Scientist: The target is a PIN domain nuclease from Bacteroidota: MKYVFIDTNIIVDLIGDRKPFSKYAIEIFTLAESKSLKLFTSSHTLATTYYILKSVMHDKALREVMSSMLEYVTVISVTEDIIRKSFRSKYSDVEDAIQIYCASTIPKMNCIVTRNTKDFKNSEIRALAPDQLLSEL

The starting nanobody, numbered sequentially along its chain, is: QVQLVESGGGLVQAGGTLKLSCAASGSISDASVKAWYRQAPGKQRELVASIYFLGLTAYADSVKGRFTISKDNAENTLYLRMNSLKPEDTAVYYCKAFGYDYGRFEDYWGQGTQVTVSS

Co-folded model of the target and the binder:
């Protein structure tokens, strides 16, 4: 079972049904349901996802679907230590640094899954696009 | 560009059944038909039902147990099966598609189909 950290865009693809990418997000979550993958994300990711989707989804429905999604994903808390490390980091985007440091708290973390792999090119944990992850399985 | 076509509305007696369909037509590469809304005379448009990943659904409390939303992903067609219809269900029913393009979400609405439930 591979440990995978998923970025905001994967969850937005899933919940927002963003074609053509939603099929990859659905497959990743199907593999989590079957215990082939263990999915992680950060508390920052969840807040950002809610902010993005609240502009286009009815609030009650959004809260229900995000709550349901949490049955598939382990949430890593963004701690003070992670924030301080992120501000001190050499990563060009502090939000990406937060994600990288959250993922790093899990020793068995295999990869970060994101459609924006260029944003994570200097990450200690390798970054894969959704289709790249699926092709390795 | 994106056009949503609702069908299946009509006049039905209380206790009856209707099945609404919403098909996307035109150039719709990034849009997904996802939810049903309704607007009764003199009221604001309200969410009726929505559908998400892995077959997850959400319903307004007033329709739970009576209405069923479903989707044909291959044809990008959204359905609403309405059982045990009540006069209070009388409204114009709209489907909603939404997509992500060029860094933003965009909403698309159908023109609506009238459902009238007589007592």
């Amino acid at each position: 079972m591979k440990y995978v950290f998923i970025d905001t865009n994967i969850i937005v693809d899933l919940i927002g049904d963003r074609k053509p990418f939603s099929k990859y997000a659905i497959e990743i979550f199907t593999l989590a349901e079957s215990k082939s993958l263990k999915l992680f994300t950060s508390s920052h990711t969840l807040a950002t996802t809610y902010y993005i989707l609240k502009s286009v989804m009815h609030d009650k429905a959004l809260r229900e679907v995000m709550s349901s999604m949490l049955e598939y994903v382990t949430v890593i808390s963004v701690t003070e230590d992670i924030i301080r490390k992120s501000f001190r980091s050499k990563y060009s985007d502090v939000e990406d640094a937060i994600q990288i440091y959250c993922a790093s708290t899990i020793p068995k973390m295999n990869c970060i899954v994101t459609r924006n792999t260029k944003d994570f090119k200097n990450s200690e944990i390798r970054a894969l696009a959704p289709d790249q992850l699926l092709s390795e399985l | 560009q994106v056009q949503l076509v609702e069908s299946g509305g009509g006049l039905v007696q209380a206790g009856g059944t209707l099945k609404l369909s919403c098909a996307a037509s035109g150039s719709i590469s990034d849009a997904s038909v996802k939810a049903w809304y309704r607007q009764a005379p003199g009221k604001q448009r309200e969410l009726v039902a929505s559908i998400y990943f892995l077959g997850l659904t959400a319903y307004a409390d007033s329709v739970k147990g009576r209405f069923t939303i479903s989707k044909d992903n291959a044809e990008n067609t959204l359905y609403l099966r309405m059982n045990s219809l009540k006069p209070e269900d009388t409204a114009v029913y709209y489907c909603k598609a939404f997509g992500y393009d060029y860094g933003r979400f965009e909403d698309y609405w159908g023109q609506g189909t009238q459902v009238t439930v007589s007592s």

Colleague: Nothing here is measured; all structures and binding outcomes are predictions.

Scientist: With S32N/F53L in the binder, is binding tightened or loosened?

Colleague: Loosened, by prediction. These positions lie in CDR1 and CDR2, but neither design has a reliable placement on the target, so contacts cannot explain it.

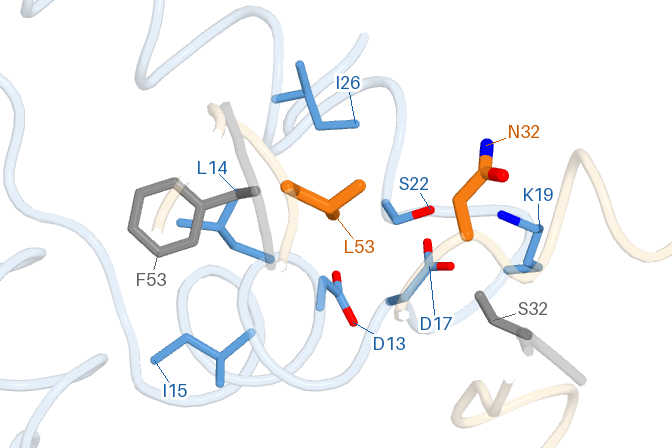
S32N/F53L near target L14, I15 and D17, with old side chains gray, new ones orange and target residues blue. Here and below, any dashes link polar atoms that lie close in one sampled model; a bond that most other predictions lack is treated as absent in the text.

Scientist: Is the S32A/L54Y variant a stronger or weaker binder than the start?

Colleague: Predicted to be weaker. It removes a CDR1 hydroxyl and adds a CDR2 ring, but where either would meet the target is uncertain.

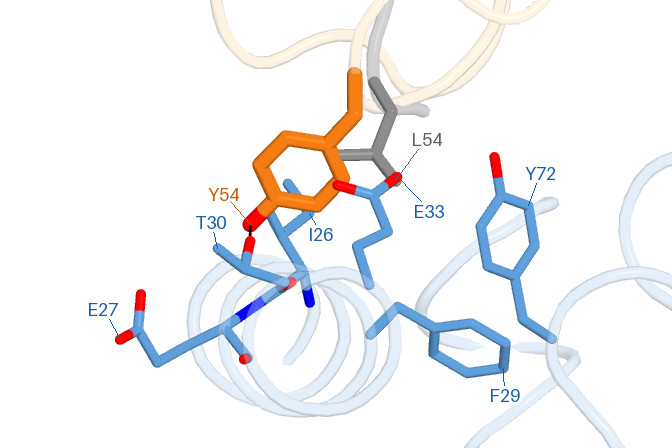
L54Y near target I26, F29 and Y72.

Scientist: Does F53I/L54V disrupt association with the target?

Colleague: Yes, modelled association is disrupted. Both CDR2 side chains become smaller and beta-branched, again with no dependable contacts to interpret.

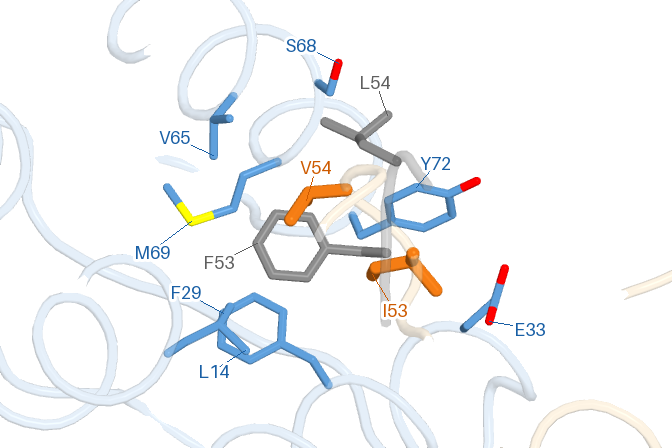
F53I/L54V near target L14, F29 and V65, with the old binder overlaid on the new pose.

Scientist: Verdict on D30Q/Y52L/F105V/D107L?

Colleague: Detrimental to predicted binding. Acidic and aromatic side chains are replaced across the three CDRs without settling the binder's position. The start remains the reference.

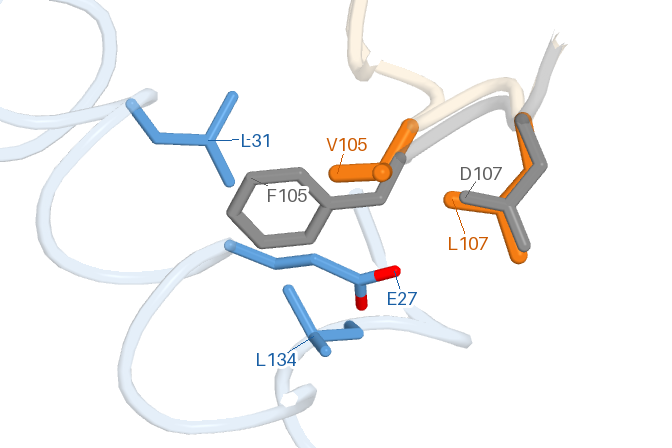
F105V/D107L near target E27, L31 and L134, with the old binder overlaid on the new pose.

Scientist: Does A31I/F98L tighten or loosen binding?

Colleague: It is predicted to tighten it, and becomes the reference. A credible pose emerges, with binder I31 in CDR1 grazing target K19, and binder L98 in CDR3 brushing target G16 and V56. Such light contacts explain little; the pair may instead help shape the loops.

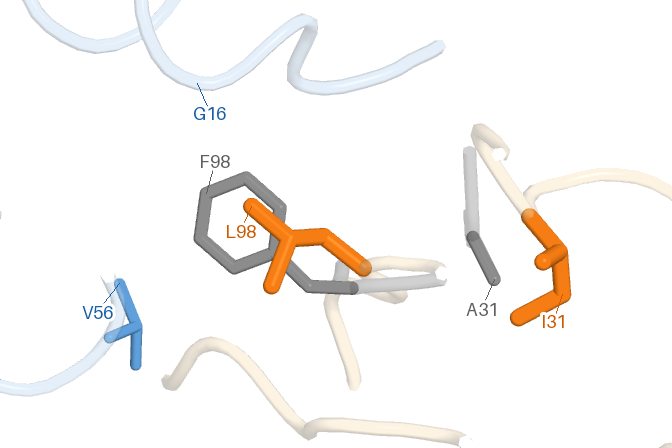
A31I/F98L with target G16 and V56.

Scientist: Is S32R/Y100L stronger or weaker than this reference?

Colleague: Far weaker, as modelled. Binder S32 hydrogen-bonds to target D17, while binder Y100 lies against target R18 and hydrogen-bonds to it. The variant has no reliable pose. Arginine may crowd the serine's site, or leucine may poorly replace a ring beside R18.

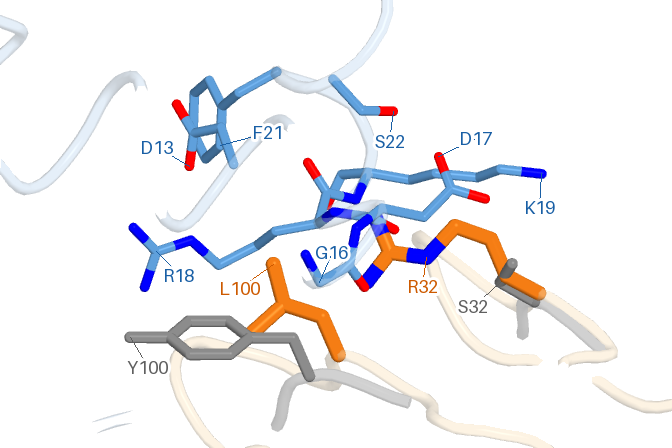
S32R/Y100L overlaid on the reference pose, near target D17, R18 and K19.

Scientist: Does K34M/F105S disrupt association?

Colleague: Yes, severely in the prediction. In the reference, binder K34 hydrogen-bonds to the backbone of target I15, and binder F105 covers target V12, G16, R18, L53 and V56. Losing either the bond or that broad nonpolar contact could explain why the variant finds no clear position.

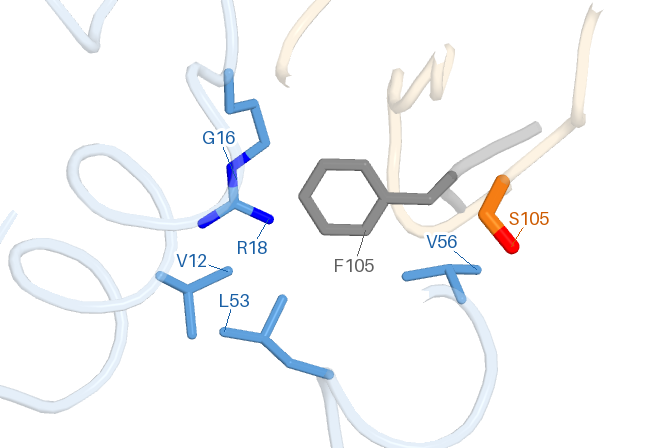
F105S overlaid on the reference pose, near target V12, R18, L53 and V56.

Scientist: Verdict on D30T/D101V?

Colleague: Beneficial to computed binding, so both are kept. Binder T30 only skims target K19, as the aspartate does, and CDR3 position 101 has no lasting contact either way. The binder sheds negative charge, but contacts do not explain the gain.

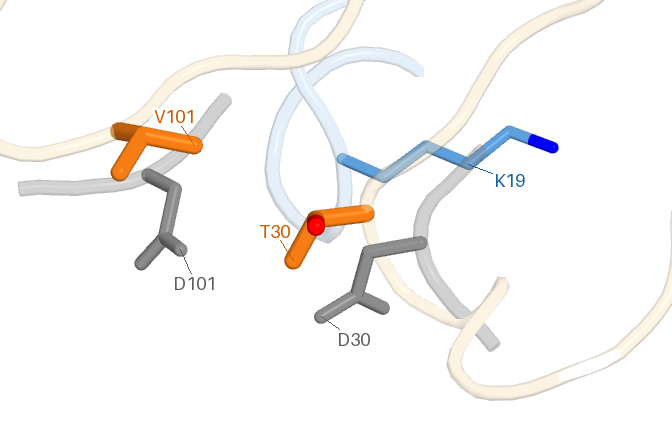
D30T/D101V with target K19.

Scientist: With F53M, is binding tightened or loosened?

Colleague: Greatly loosened, the prediction says. Binder F53 rests on a hydrophobic patch of target L14, I15, V65 and M69. Methionine is also nonpolar, yet the placement becomes uncertain, suggesting that shape or rigidity matters here.

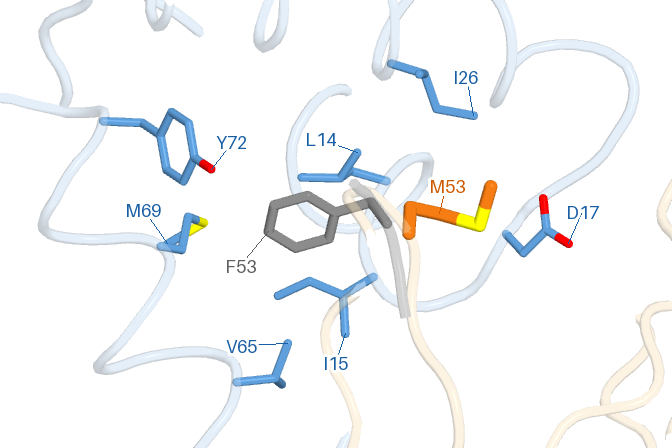
F53M near target L14, I15, V65 and M69.

Scientist: Is F53W/L98I stronger or weaker than the reference?

Colleague: Expected to be much weaker, with no trustworthy pose. Tryptophan may be too bulky for that same patch, or isoleucine's branching may spoil the fit of binder L98 against target V56.

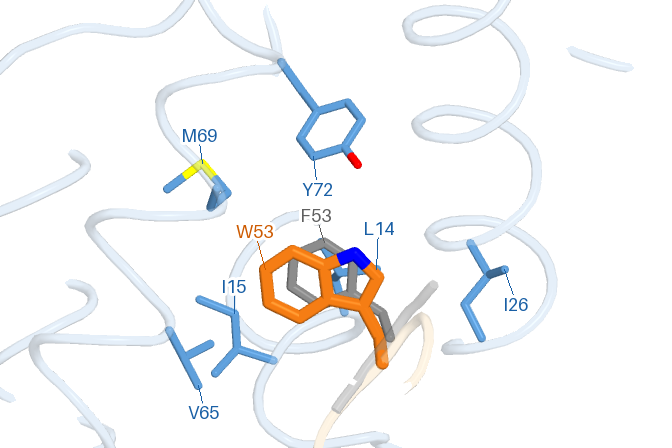
F53W near target L14, I15, V65 and M69.

Scientist: Does F53P disrupt association?

Colleague: No, predicted association is promoted, and proline stays. Binder position 53 keeps target L14 but trades I15, V65 and M69 for D17 and I26. Binder Y52, L54 and L56 gain contacts with target I15, L14 and V65, respectively. Proline restricts the backbone and may set CDR2 so that its neighbours cover the patch.

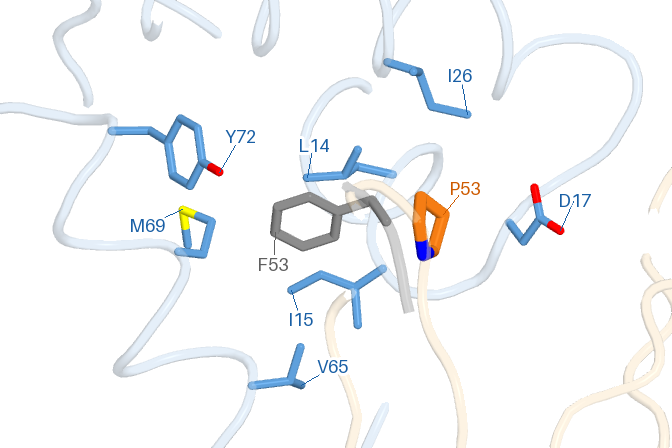
F53P near target L14, I15, D17, I26 and V65.

Scientist: Verdict on K34M/Y52F?

Colleague: Beneficial in the prediction, giving a new reference. Binder F52 retains target I15, M57 and V65 and adds A61, nonpolar surroundings that plausibly suit a ring without a hydroxyl. Binder M34 gives up the bond to target I15 and has no stable contact.

Elsewhere, binder I31 and S32 gain hydrogen bonds to target K19 and G16, respectively, and binder V33 meets that glycine. Lost are the links from binder S32 and K71 to the target D17 side chain, and from binder K96 to the target V56 backbone. Neither mutation can take sole credit, though tolerance of K34M here casts suspicion on F105S in the earlier pair.

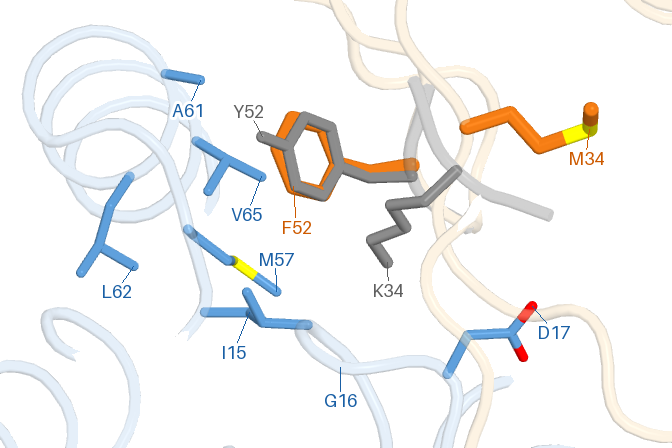
K34M/Y52F near target I15, M57, A61 and V65.

Scientist: Does F52E/L54M/Y59H/F105W tighten or loosen binding?

Colleague: It sharply loosens modelled binding, leaving the pose unresolved. Glutamate would put a charge in the nonpolar site of binder F52. But binder L54 against target L14, F29 and Y72 also changes, as do binder Y59, whose backbone bonds to target E64, and the well-packed binder F105. Any could contribute.

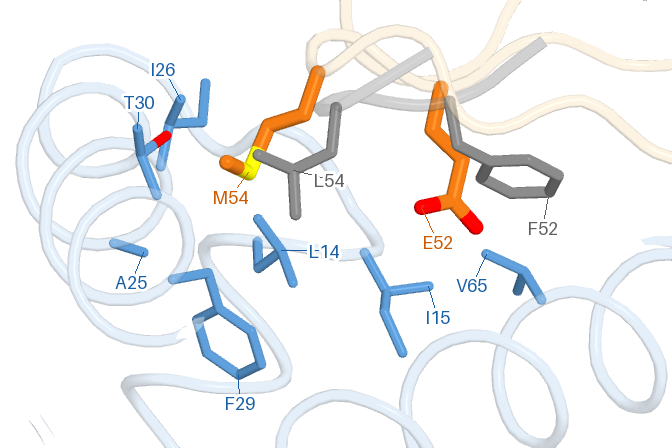
F52E/L54M overlaid on the reference pose, near target L14, I15, F29 and V65.

Scientist: Is S32Y/L54F/Y59T/L98Q a stronger or weaker binder?

Colleague: Far weaker by prediction, and it cannot be placed reliably. Rings may crowd binder position 32 against target D17, or position 54 against target F29 and Y72. Glutamine also brings polarity where binder L98 meets target V56 and M57. These effects cannot be separated from each other or from Y59T.

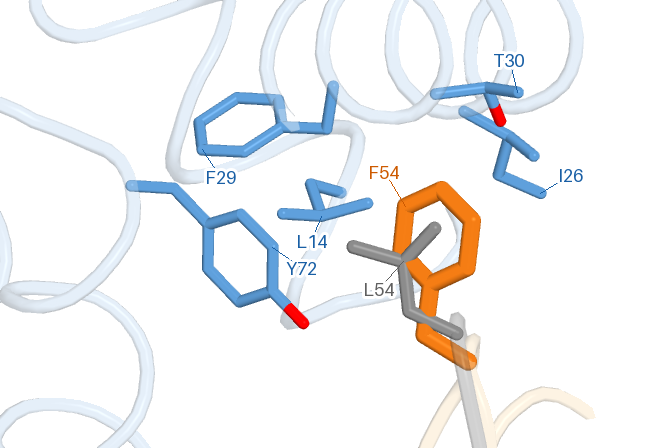
L54F near target L14, F29 and Y72.

Scientist: Does G99R disrupt association?

Colleague: No, computed association improves, and it joins the reference. Neither glycine nor arginine at this CDR3 position touches the target consistently, so contacts offer no explanation. Replacing glycine might stiffen the loop.

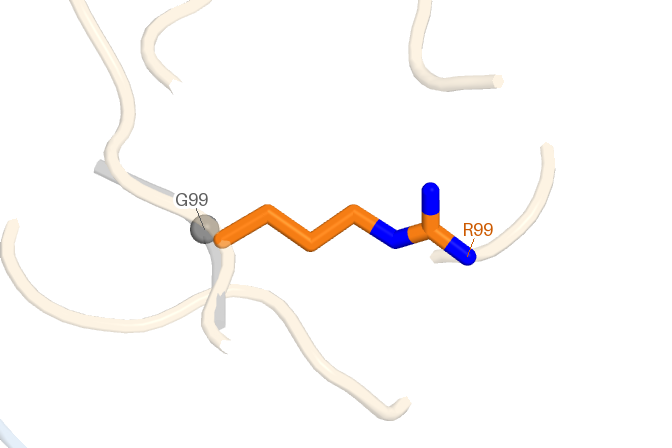
G99R, with no target residue close enough to draw.

Scientist: Verdict on S50E/F105H?

Colleague: Highly detrimental to predicted binding, with no convincing pose. Binder S50 just reaches target A61, where a longer, charged side chain may not fit. Histidine may also be too polar to replace binder F105 against target G16, R18, L53 and V56.

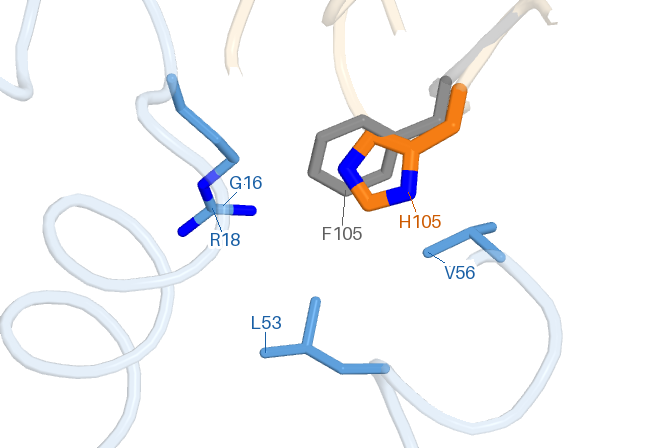
F105H overlaid on the reference pose, near target G16, R18, L53 and V56.

Scientist: With I28T/Y100F/G103D/E106S, is binding tightened or loosened?

Colleague: Tightened, as modelled, and all four are kept. Where binder Y100 leans only on target R18, F100 also reaches target V12, G16 and V56 and pairs its backbone with that of K19. Binder position 103 goes from no lasting contact to a salt bridge with target R18. Binder positions 28 and 106 remain without stable contacts.

Binder Y102 gains a backbone bond to target K19 and packing against P20 and F21, while binder F105 releases target G16 and R18, and binder L98 releases target M57. CDR3 seems to rearrange, though no mutation's contribution is isolated.

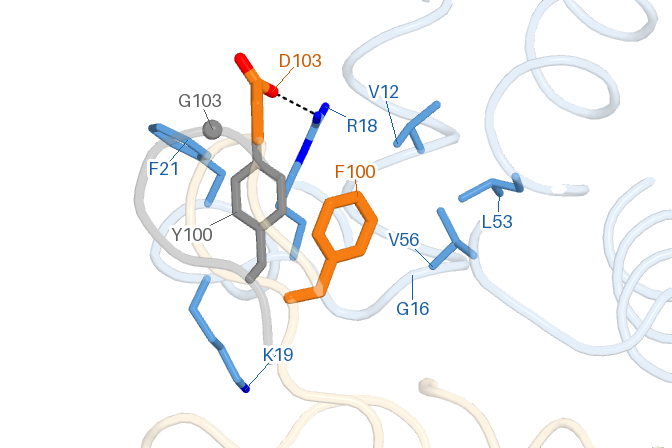
Y100F/G103D near target V12, G16, R18, K19 and V56.

Scientist: Which design is best overall?

Colleague: That variant, predicted to bind far better than the start, with a confidently modelled interface. It carries I28T/D30T/A31I/K34M/Y52F/F53P/F98L/G99R/Y100F/D101V/G103D/E106S.

Its sequence is: QVQLVESGGGLVQAGGTLKLSCAASGSTSTISVMAWYRQAPGKQRELVASIFPLGLTAYADSVKGRFTISKDNAENTLYLRMNSLKPEDTAVYYCKALRFVYDRFSDYWGQGTQVTVSS

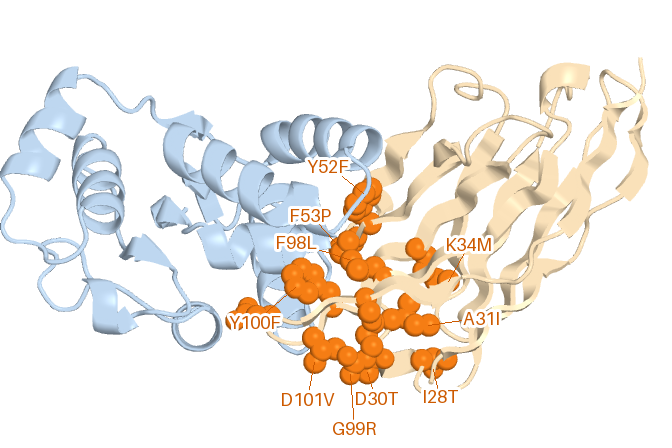
The final complex, with the target pale blue, the binder pale orange and side chains differing from the start as orange spheres.

Scientist: What does this target want from a binder?

Colleague: The predictions favor nonpolar side chains against its helices. In CDR2, that means F52 on target I15, M57, A61 and V65, proline at 53, and leucines at 54 and 56 facing target F29 and V65, respectively. In CDR3, L98, F100 and F105 gather around target V56.

The target's loop takes polar partners: a small binder S32 at D17, an acidic binder D103 at R18, and the backbones of binder F100 and Y102 at K19. In the framework, binder Y37 and L47 meet target H58, while binder D61 and K64 pair with target K60 and E64.

The predictions disfavor methionine at binder position 53. With less certainty, since the mutations come in combinations, they also argue against leucine, isoleucine or tryptophan there, bulk at 32, glutamate at 50 or 52, glutamine at 98, and replacing binder L54 or F105.